# Antibody Fv variants against a bacterial antibiotic biosynthesis monooxygenase

Target, antibiotic biosynthesis monooxygenase: MIGCGLLIRVHARPGREHDVEGFLREGCALVEDEVGTAAWIALRVNCTTFGAFVAFAAEEDRRAHLMGRLTTALLDRSDELFVRPPTIERVDVLGAKLPEAGKRLSHLGDLGY

Starting Fv, numbered sequentially along each chain: VH: QVQLQESGPGLVKPSETLSLTCTVSGFSVGFVQVHWVRQAPGKGLEWLGVIGLLDVTAYNTPFTSRLTISVDTSKNQFSLKLSSVTAADTAVYYCARVKEYAFDHWGQGTLVTVSS VL: EIVLTQSPDFQSVTPKEKVTITCRASQSIGSNFHWYQQKPDQSPKLLIKHASTLVSGIPSRFSGSGSGTDFTLTINSLEAEDAATYYCQQNYDGIATFGQGTKLEIK

Predicted structure:
Amino acid sequence: MIGCGLLIRVHARPGREHDVEGFLREGCALVEDEVGTAAWIALRVNCTTFGAFVAFAAEEDRRAHLMGRLTTALLDRSDELFVRPPTIERVDVLGAKLPEAGKRLSHLGDLGY
Amino acid sequence: QVQLQESGPGLVKPSETLSLTCTVSGFSVGFVQVHWVRQAPGKGLEWLGVIGLLDVTAYNTPFTSRLTISVDTSKNQFSLKLSSVTAADTAVYYCARVKEYAFDHWGQGTLVTVSS
Amino acid sequence: EIVLTQSPDFQSVTPKEKVTITCRASQSIGSNFHWYQQKPDQSPKLLIKHASTLVSGIPSRFSGSGSGTDFTLTINSLEAEDAATYYCQQNYDGIATFGQGTKLEIK
Repeated sequence: MIGCGLLIRVHARPGREHDVEGFLREGCALVEDEVGTAAWIALRVNCTTFGAFVAFAAEEDRRAHLMGRLTTALLDRSDELFVRPPTIERVDVLGAKLPEAGKRLSHLGDLGY
Repeated sequence: QVQLQESGPGLVKPSETLSLTCTVSGFSVGFVQVHWVRQAPGKGLEWLGVIGLLDVTAYNTPFTSRLTISVDTSKNQFSLKLSSVTAADTAVYYCARVKEYAFDHWGQGTLVTVSS
Repeated sequence: EIVLTQSPDFQSVTPKEKVTITCRASQSIGSNFHWYQQKPDQSPKLLIKHASTLVSGIPSRFSGSGSGTDFTLTINSLEAEDAATYYCQQNYDGIATFGQGTKLEIK
């Protein structure tokens, strides 16, 4: 059951938009071994604004993510990539609908949806 | 330009709480992690713990019951409190910044002696 | 807990010699591994990050190699100023540990 999450928003420096997008696309690999991270959803809000939503079952899983490799990499590259520090907010999840465990979204895309 | 400076009392009585402050400049406290490391006289470096994003902490296992690390971002200050000290806690205490997984800047250290 | 074991603990060396210090991790840590120099009464100083990347401002006589579990710091043509204690360090999982240190004395 998804109970809590993180809302992340970043603003790319002029000329670094593709680098920010690339970082977020690569972020899946950095969280792949995080057992407690139930979902990581990278987002483009507009041409200069990006973000992610990260979902967890419990606060301890969120704590582990905040000490993890993706968060460390994000902070390490913040001066390089962003015009201001990332906005990162703890949120309570009021409800969630996710695919069944083990079912991939790309499989749904292959069906033409 | 990056600087870290430890401060606090040099002498603490046994069973009391050791309290230190690390004042930082030249970087935003929201961008990097700050760690505490100590070194007993004539001994090696011992990692104590870290405070990171959203005040999340991790402590070295022997210290989990006695150690508290905190941050005051408005003052650019990190704090360490170690309770119930003994002579074994006599050491030079350092704060250090992590960048790209390495401790790239260290404070000059402050000696704390635990003695009656 | 990841344990780092350095070798040797102590070495007395002649200037201009090549010195090798090793550090072994108790489990694989990739290249999340770093070397520090500490001179008497000074704070540690980062020499090499990520196993082999020389930090800006560090003399080119210092080099690092290794990955996984076995790492090496090499000092080519030692200078008198290299008399210090050297530490390896890892923080692969966000929890840092240090090796026990290698003290170098210059004859």

All structures are computer models, and all binding effects are predicted from them rather than measured.

## Heavy-chain L53S

L53S replaces a CDR-H2 leucine with a small, polar serine. The starting design has no reliable placement on the target, so the leucine's contacts are unknown. Predicted binding is weaker. The variant's placement is also uncertain, but losing hydrophobic surface is a plausible cause.

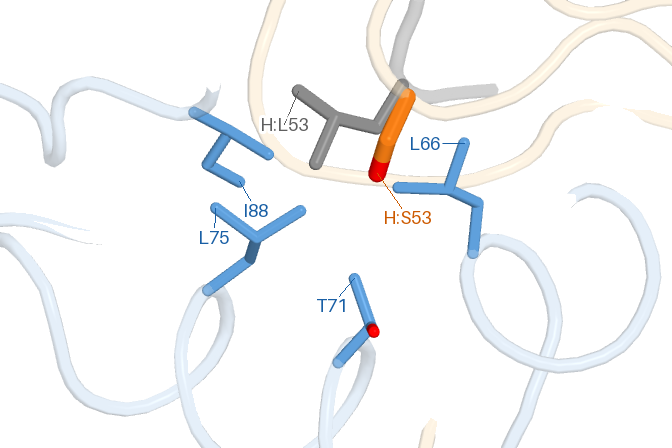
Heavy-chain L53S, with the old side chain in gray, the new one in orange, and target L66, T71, L75 and I88 in blue. Each close-up shows one of several predicted models, with close polar atoms joined by dashes; some don't hold up in repeat predictions, and the text doesn't count them.

## Heavy-chain L53W/L54I

This variant of the starting design puts a bulky tryptophan at position 53 and a β-branched isoleucine beside it. The result is a predicted loss. No dependable binding geometry emerges, and the effects of the two edits cannot be separated.

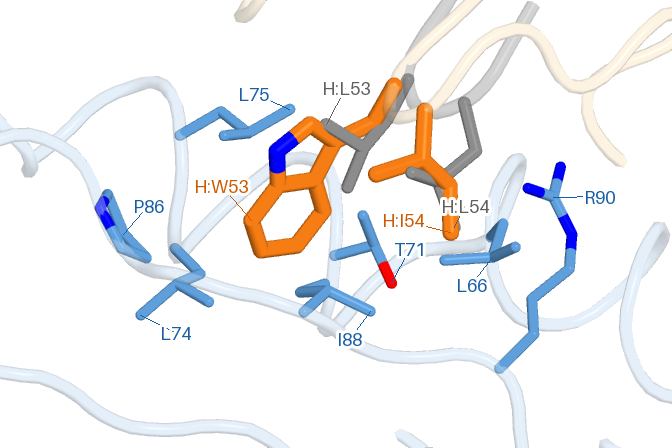
Heavy-chain L53W/L54I with target L66, T71, L74, L75, P86, I88 and R90.

## Heavy-chain L53F/L54I

The same leucines become phenylalanine and isoleucine. Relative to the start, the predicted effect is negative, and the contacts remain undefined. Leucine's shape may suit this loop better than an aromatic ring, although the shared L54I edit could account for both paired results.

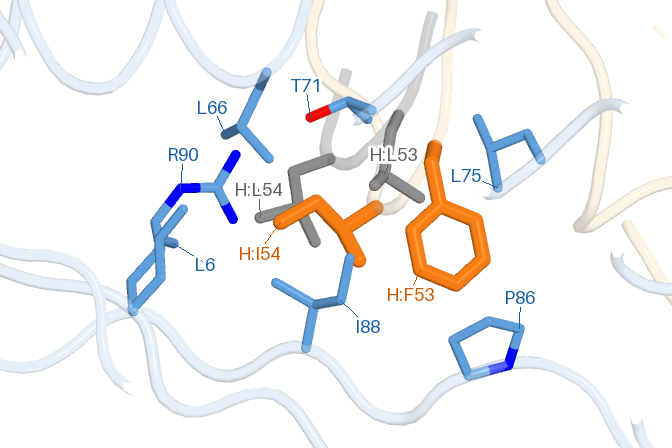
Heavy-chain L53F/L54I with target L6, L66, T71, L75, P86, I88 and R90.

## Heavy-chain T57I

T57I removes the hydroxyl from a CDR-H2 threonine whose partners are unknown, while keeping its β-branching. The edit is predicted to be damaging. A small or polar residue may be preferred here, but the model is too uncertain to show why.

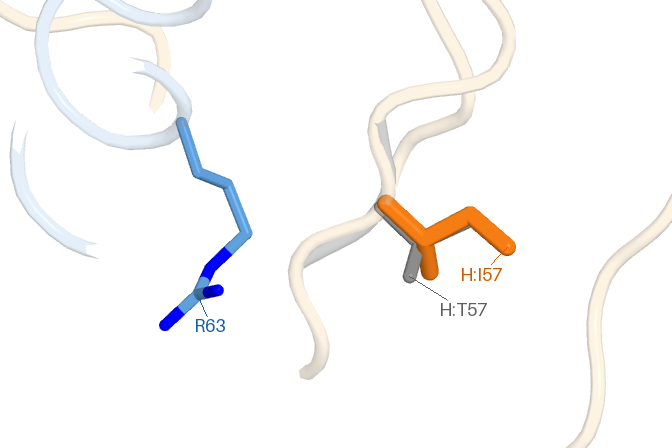
Heavy-chain T57I beside target R63.

## Heavy-chain Q33T

In CDR-H1, Q33T shortens a polar side chain with no assignable contacts. Predicted binding is weaker than for the starting design. Threonine may lack the reach to hydrogen-bond across the interface, though there is no trustworthy geometry to confirm this.

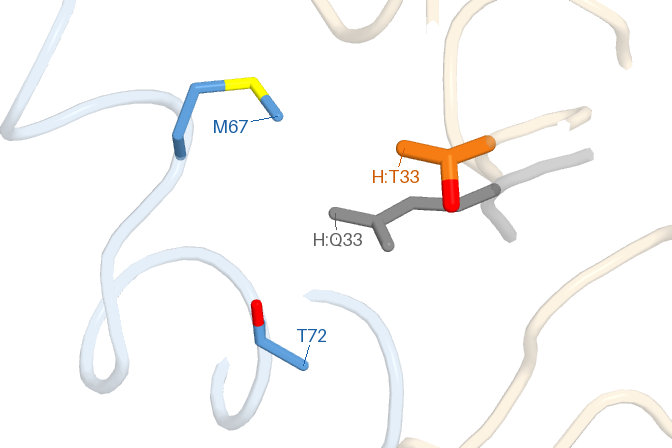
Heavy-chain Q33T with target M67 and T72.

## Heavy-chain L54G/T57V

These CDR-H2 edits remove the side chain of L54 and exchange the hydroxyl of T57 for a methyl group. Together they give a predicted loss, with the placement still unresolved. Added flexibility, lost packing or lost polarity could each contribute.

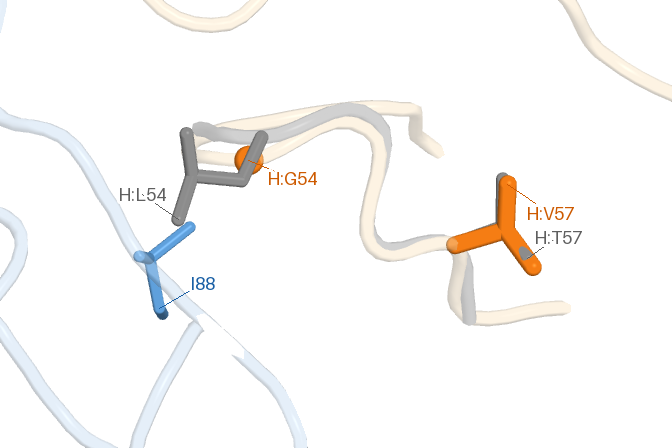
Heavy-chain L54G/T57V with target I88, the old binder overlaid on the new pose.

## Heavy-chain F31Y/V56Q

F31Y adds a hydroxyl to a CDR-H1 ring, and V56Q replaces a CDR-H2 valine with a longer amide. Neither original residue has defined contacts. The predicted effect is negative, so the start remains the best design so far. Added polarity may be unwelcome at one or both positions, but no reliable contacts are available to test that idea.

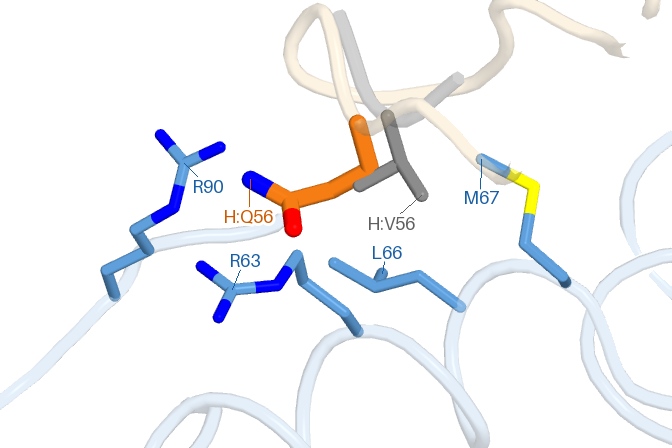
Heavy-chain V56Q with target R63, L66, M67 and R90.

## Heavy-chain V98Q

V98Q replaces a valine of unknown contacts at the base of CDR-H3 with a longer, neutral, polar residue. The predicted gain is large, and the edit is carried forward.

The Fv now adopts a well-defined position on the target, yet Q98 itself only grazes target T72. So slight a contact hardly explains the effect. Glutamine may instead support a loop shape that lets the surrounding residues engage.

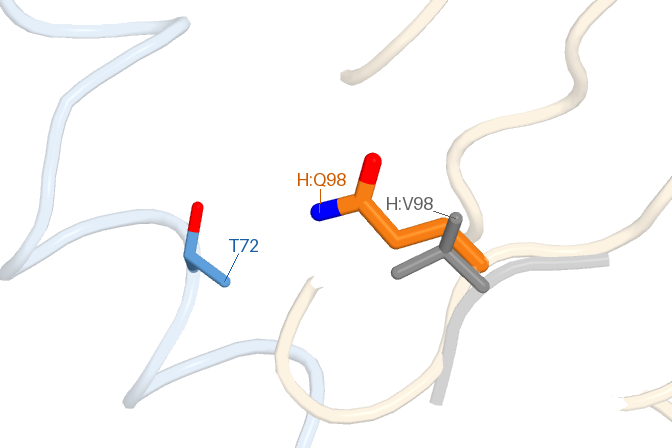
Heavy-chain V98Q beside target T72.

## Light-chain D93Y

D93Y puts tyrosine in place of a CDR-L3 aspartate that has no consistent contact with the target. Compared with the V98Q design, the modelled interface deteriorates.

Y93 does hydrogen-bond to target D33 and rest against target G68 and R69, so the new contacts do not explain the loss. One possibility is that removing a negative charge near R69 costs more than the ring contributes.

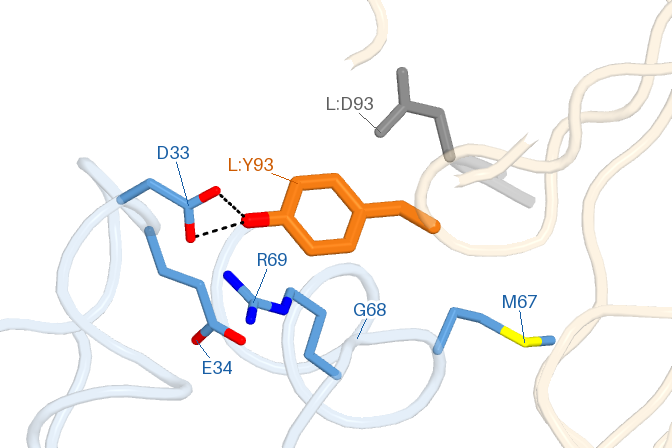
Light-chain D93Y with target D33, E34, M67, G68 and R69.

## Heavy-chain Q98E

Q98E turns the glutamine that grazes target T72 into a glutamate of nearly the same shape. Predicted binding is much weaker, and the Fv no longer has a reliable placement. A charge may be hard to accommodate at the base of CDR-H3. Taken with the valine result, this suggests a preference for a polar but neutral side chain.

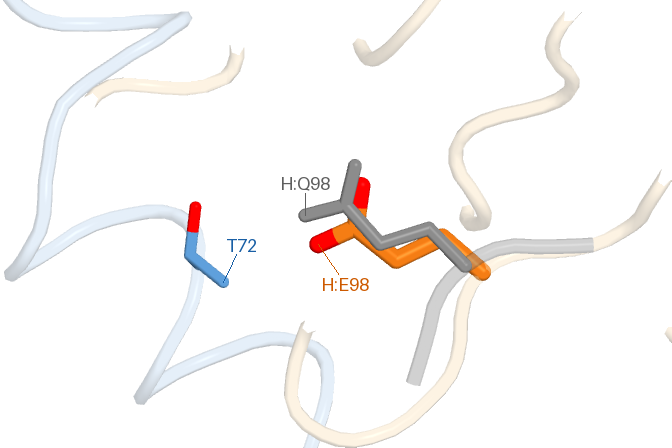
Heavy-chain Q98E beside target T72.

## Heavy-chain G52Q/L54F

Both edits enlarge CDR-H2 residues. G52 lightly brushes target M67, while L54 lies against target L66 and R90 and hydrogen-bonds to R90 through its backbone. The pair is predicted to be severely damaging. The defined binding geometry disappears, perhaps because one or both larger side chains crowd a loop that sits close to the target.

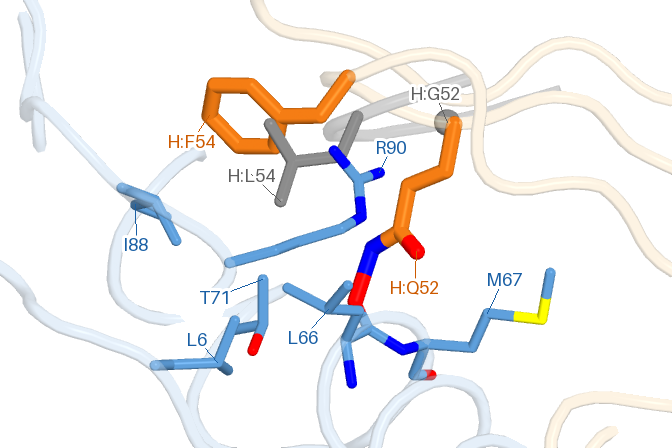
Heavy-chain G52Q/L54F with target L6, L66, M67, T71, I88 and R90.

## Light-chain Y92D/D93Y

This variant swaps the order of two CDR-L3 residues: Y92, which leans on target R69, and D93, which has no stable partner. The modelled interface improves, and both edits join heavy-chain V98Q in the best design so far.

D92 forms a salt bridge with target R69. Y93 hydrogen-bonds to target D33 and E34 and packs against E34, G68 and R69. Heavy-chain Y101 also reaches R69, while heavy-chain F31 and L53 lose contact with target P86 and T71, respectively. Since D93Y alone gives a predicted loss, Y92D makes the difference when Y93 is present, probably by restoring the loop's negative charge where it can pair with the arginine.

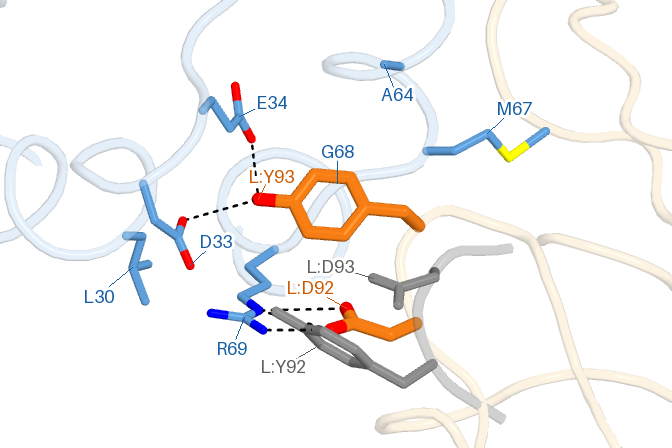
Light-chain Y92D/D93Y with target residues including D33, E34, G68 and R69.

## Heavy-chain S28D

S28D introduces a negative charge at a CDR-H1 serine that makes no lasting target contact. The predicted effect is positive, and the edit is retained.

D28 only skims target P85. Elsewhere, heavy-chain F31 regains target P86, heavy-chain L53 regains target T71, and heavy-chain Q33 meets target L75, while heavy-chain Y101 leaves target R69. The benefit may therefore be indirect, arising from how CDR-H1 and CDR-H2 are seated.

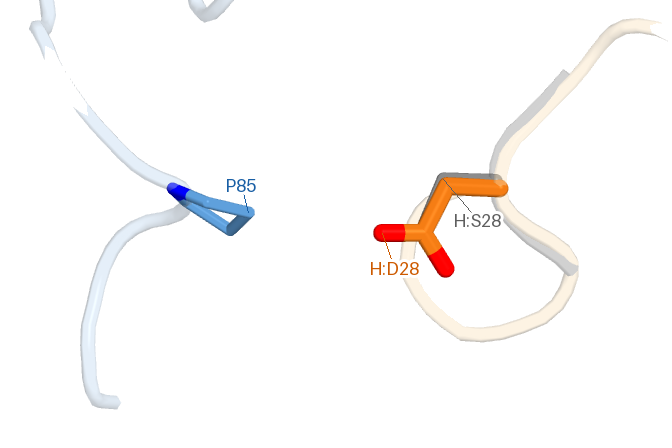
Heavy-chain S28D beside target P85.

## Heavy-chain L54Q/T57Y

L54Q puts a polar amide in place of the leucine contacting target L66 and R90. T57Y enlarges the threonine whose backbone hydrogen-bonds to target R63. A large predicted loss follows, and the Fv's position becomes uncertain. Poorer hydrophobic packing at 54 and crowding at 57 are both plausible, but the variant does not distinguish them.

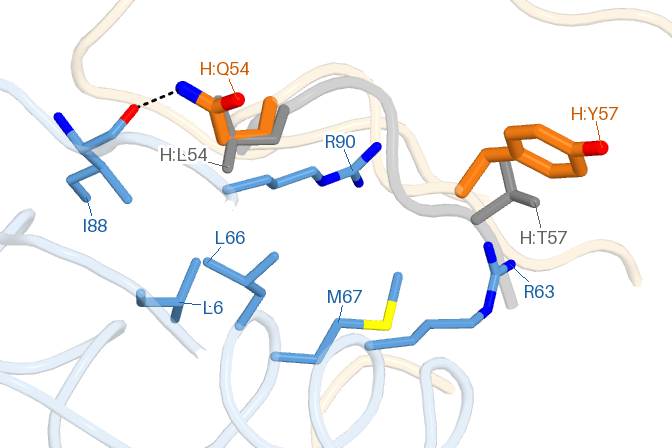
Heavy-chain L54Q/T57Y with target L6, R63, L66, M67, I88 and R90.

## Heavy-chain T57W / light-chain Y93F

Tryptophan replaces heavy-chain T57, the backbone partner of target R63. Phenylalanine replaces light-chain Y93, which hydrogen-bonds to target E34 and lies against E34, G68 and R69. The modelled interface deteriorates sharply.

W57 keeps the backbone bond, but F93 contacts only R69. The salt bridge from light-chain D92 to target R69 is lost, as is a backbone hydrogen bond between light-chain G94 and target M67. These losses suggest that the tyrosine hydroxyl helps anchor CDR-L3, although the bulky tryptophan could also be responsible.

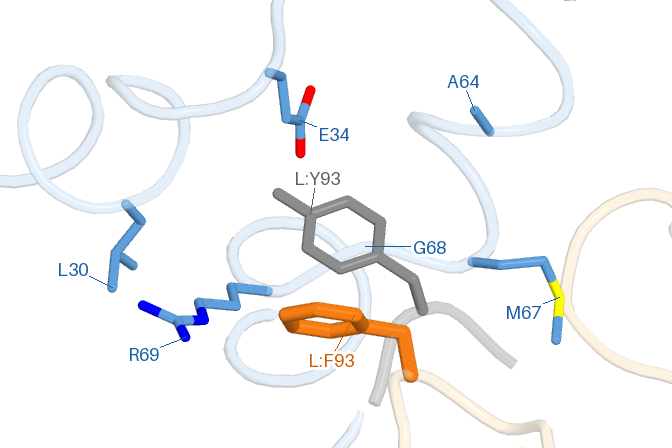
Light-chain Y93F with target L30, E34, A64, M67, G68 and R69.

## Heavy-chain F31W/Y101Q

F31W enlarges the ring that rests on target L75, P85 and P86, and Y101Q replaces the CDR-H3 ring that touches target T72. Predicted binding is weaker than for the best design so far.

W31 keeps the old contacts, extends to target L74, S78 and I88, and hydrogen-bonds to S78. Q101 still touches T72, now joined by light-chain Y93. However, heavy-chain L53 loses target L66 and L75, and the light-chain D92 salt bridge breaks. Either edit may shift the Fv enough for these disruptions to outweigh the local additions.

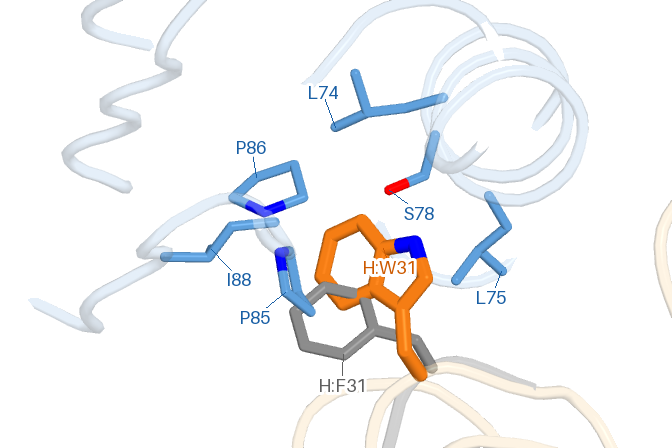
Heavy-chain F31W with target L74, L75, S78, P85, P86 and I88.

## Heavy-chain F31K

F31K substitutes a flexible, charged lysine for the phenylalanine on target L75, P85 and P86. The predicted effect is strongly negative.

K31 retains only P85. Heavy-chain Q33 also loses target L75, and heavy-chain L53 loses target T71. Lysine probably cannot cover this nonpolar patch as a ring does, and its charge would be costly to bury there.

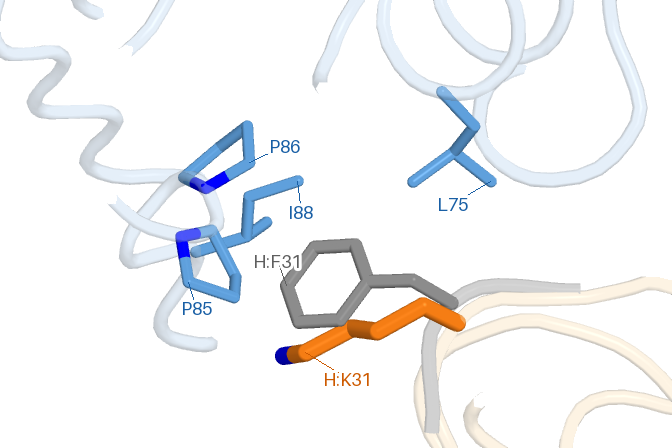
Heavy-chain F31K with target L75, P85, P86 and I88.

## Heavy-chain V29P / light-chain F33L

V29P places a proline in CDR-H1, and F33L trims a hydrophobic residue in CDR-L1. Neither original residue consistently touches the target. The pair is predicted to be advantageous, and both edits are kept.

The new residues make no stable target contact either. Heavy-chain F31 gains target S78 and leaves P85, heavy-chain Q33 hydrogen-bonds to target T72, and light-chain Y93 reaches target A64. The backbone bond between light-chain G94 and target M67 is lost. A change in loop shape or rigidity is a likely explanation, but neither edit can be credited alone.

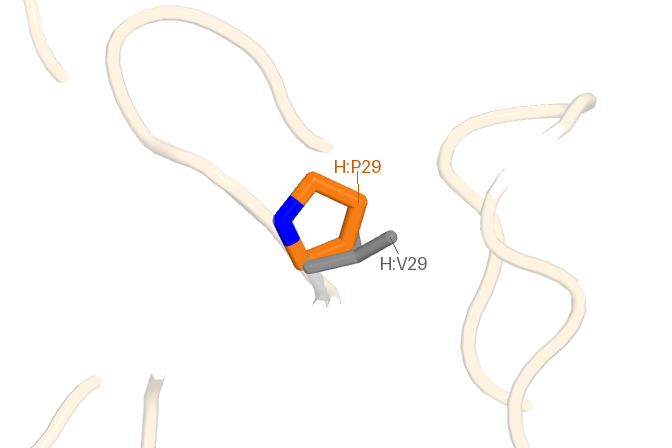
Heavy-chain V29P, with no target residue close enough to be drawn.

## The final design and the target's preferences

The best design overall combines heavy-chain S28D/V29P/V98Q with light-chain F33L/Y92D/D93Y. Its predicted binding is much stronger than that of the start, and its interface is modelled with confidence.

Final Fv: VH: QVQLQESGPGLVKPSETLSLTCTVSGFDPGFVQVHWVRQAPGKGLEWLGVIGLLDVTAYNTPFTSRLTISVDTSKNQFSLKLSSVTAADTAVYYCARQKEYAFDHWGQGTLVTVSS VL: EIVLTQSPDFQSVTPKEKVTITCRASQSIGSNLHWYQQKPDQSPKLLIKHASTLVSGIPSRFSGSGSGTDFTLTINSLEAEDAATYYCQQNDYGIATFGQGTKLEIK

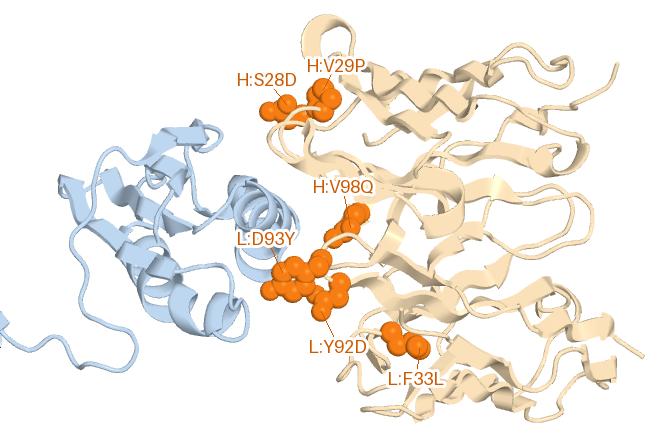
The final complex, with the target in pale blue, the binder in pale orange, and side chains that differ from the start as orange spheres.

The predictions favor hydrophobic packing against this largely helical site. Heavy-chain F31 covers target L74, L75, S78, P86 and I88. The aliphatic heavy-chain residues V50, L53, L54 and V56 together engage target L66, M67, T71, L75 and I88, along with R63 and R90.

Polar contacts complete the interface. The backbones of heavy-chain L54, T57 and E100 hydrogen-bond to target R90, R63 and D76, respectively, and heavy-chain K99 bonds to the D76 backbone. Target T72 hydrogen-bonds with heavy-chain Q33 and rests against heavy-chain Y101. On the light chain, the favored arrangement is an aspartate at 92 for target R69 beside a tyrosine at 93 for target E34.

Residues with little direct contact also matter. The predictions strongly favor neutral glutamine over valine or glutamate at heavy-chain 98, and they also favor heavy-chain D28 and the pairing of heavy-chain P29 with light-chain L33. They disfavor lysine at heavy-chain 31, threonine at 33, serine at 53 and isoleucine at 57, as well as light-chain Y93 without its neighboring acid. Bulkier CDR-H2 residues also appear best avoided, although that evidence comes mostly from paired edits.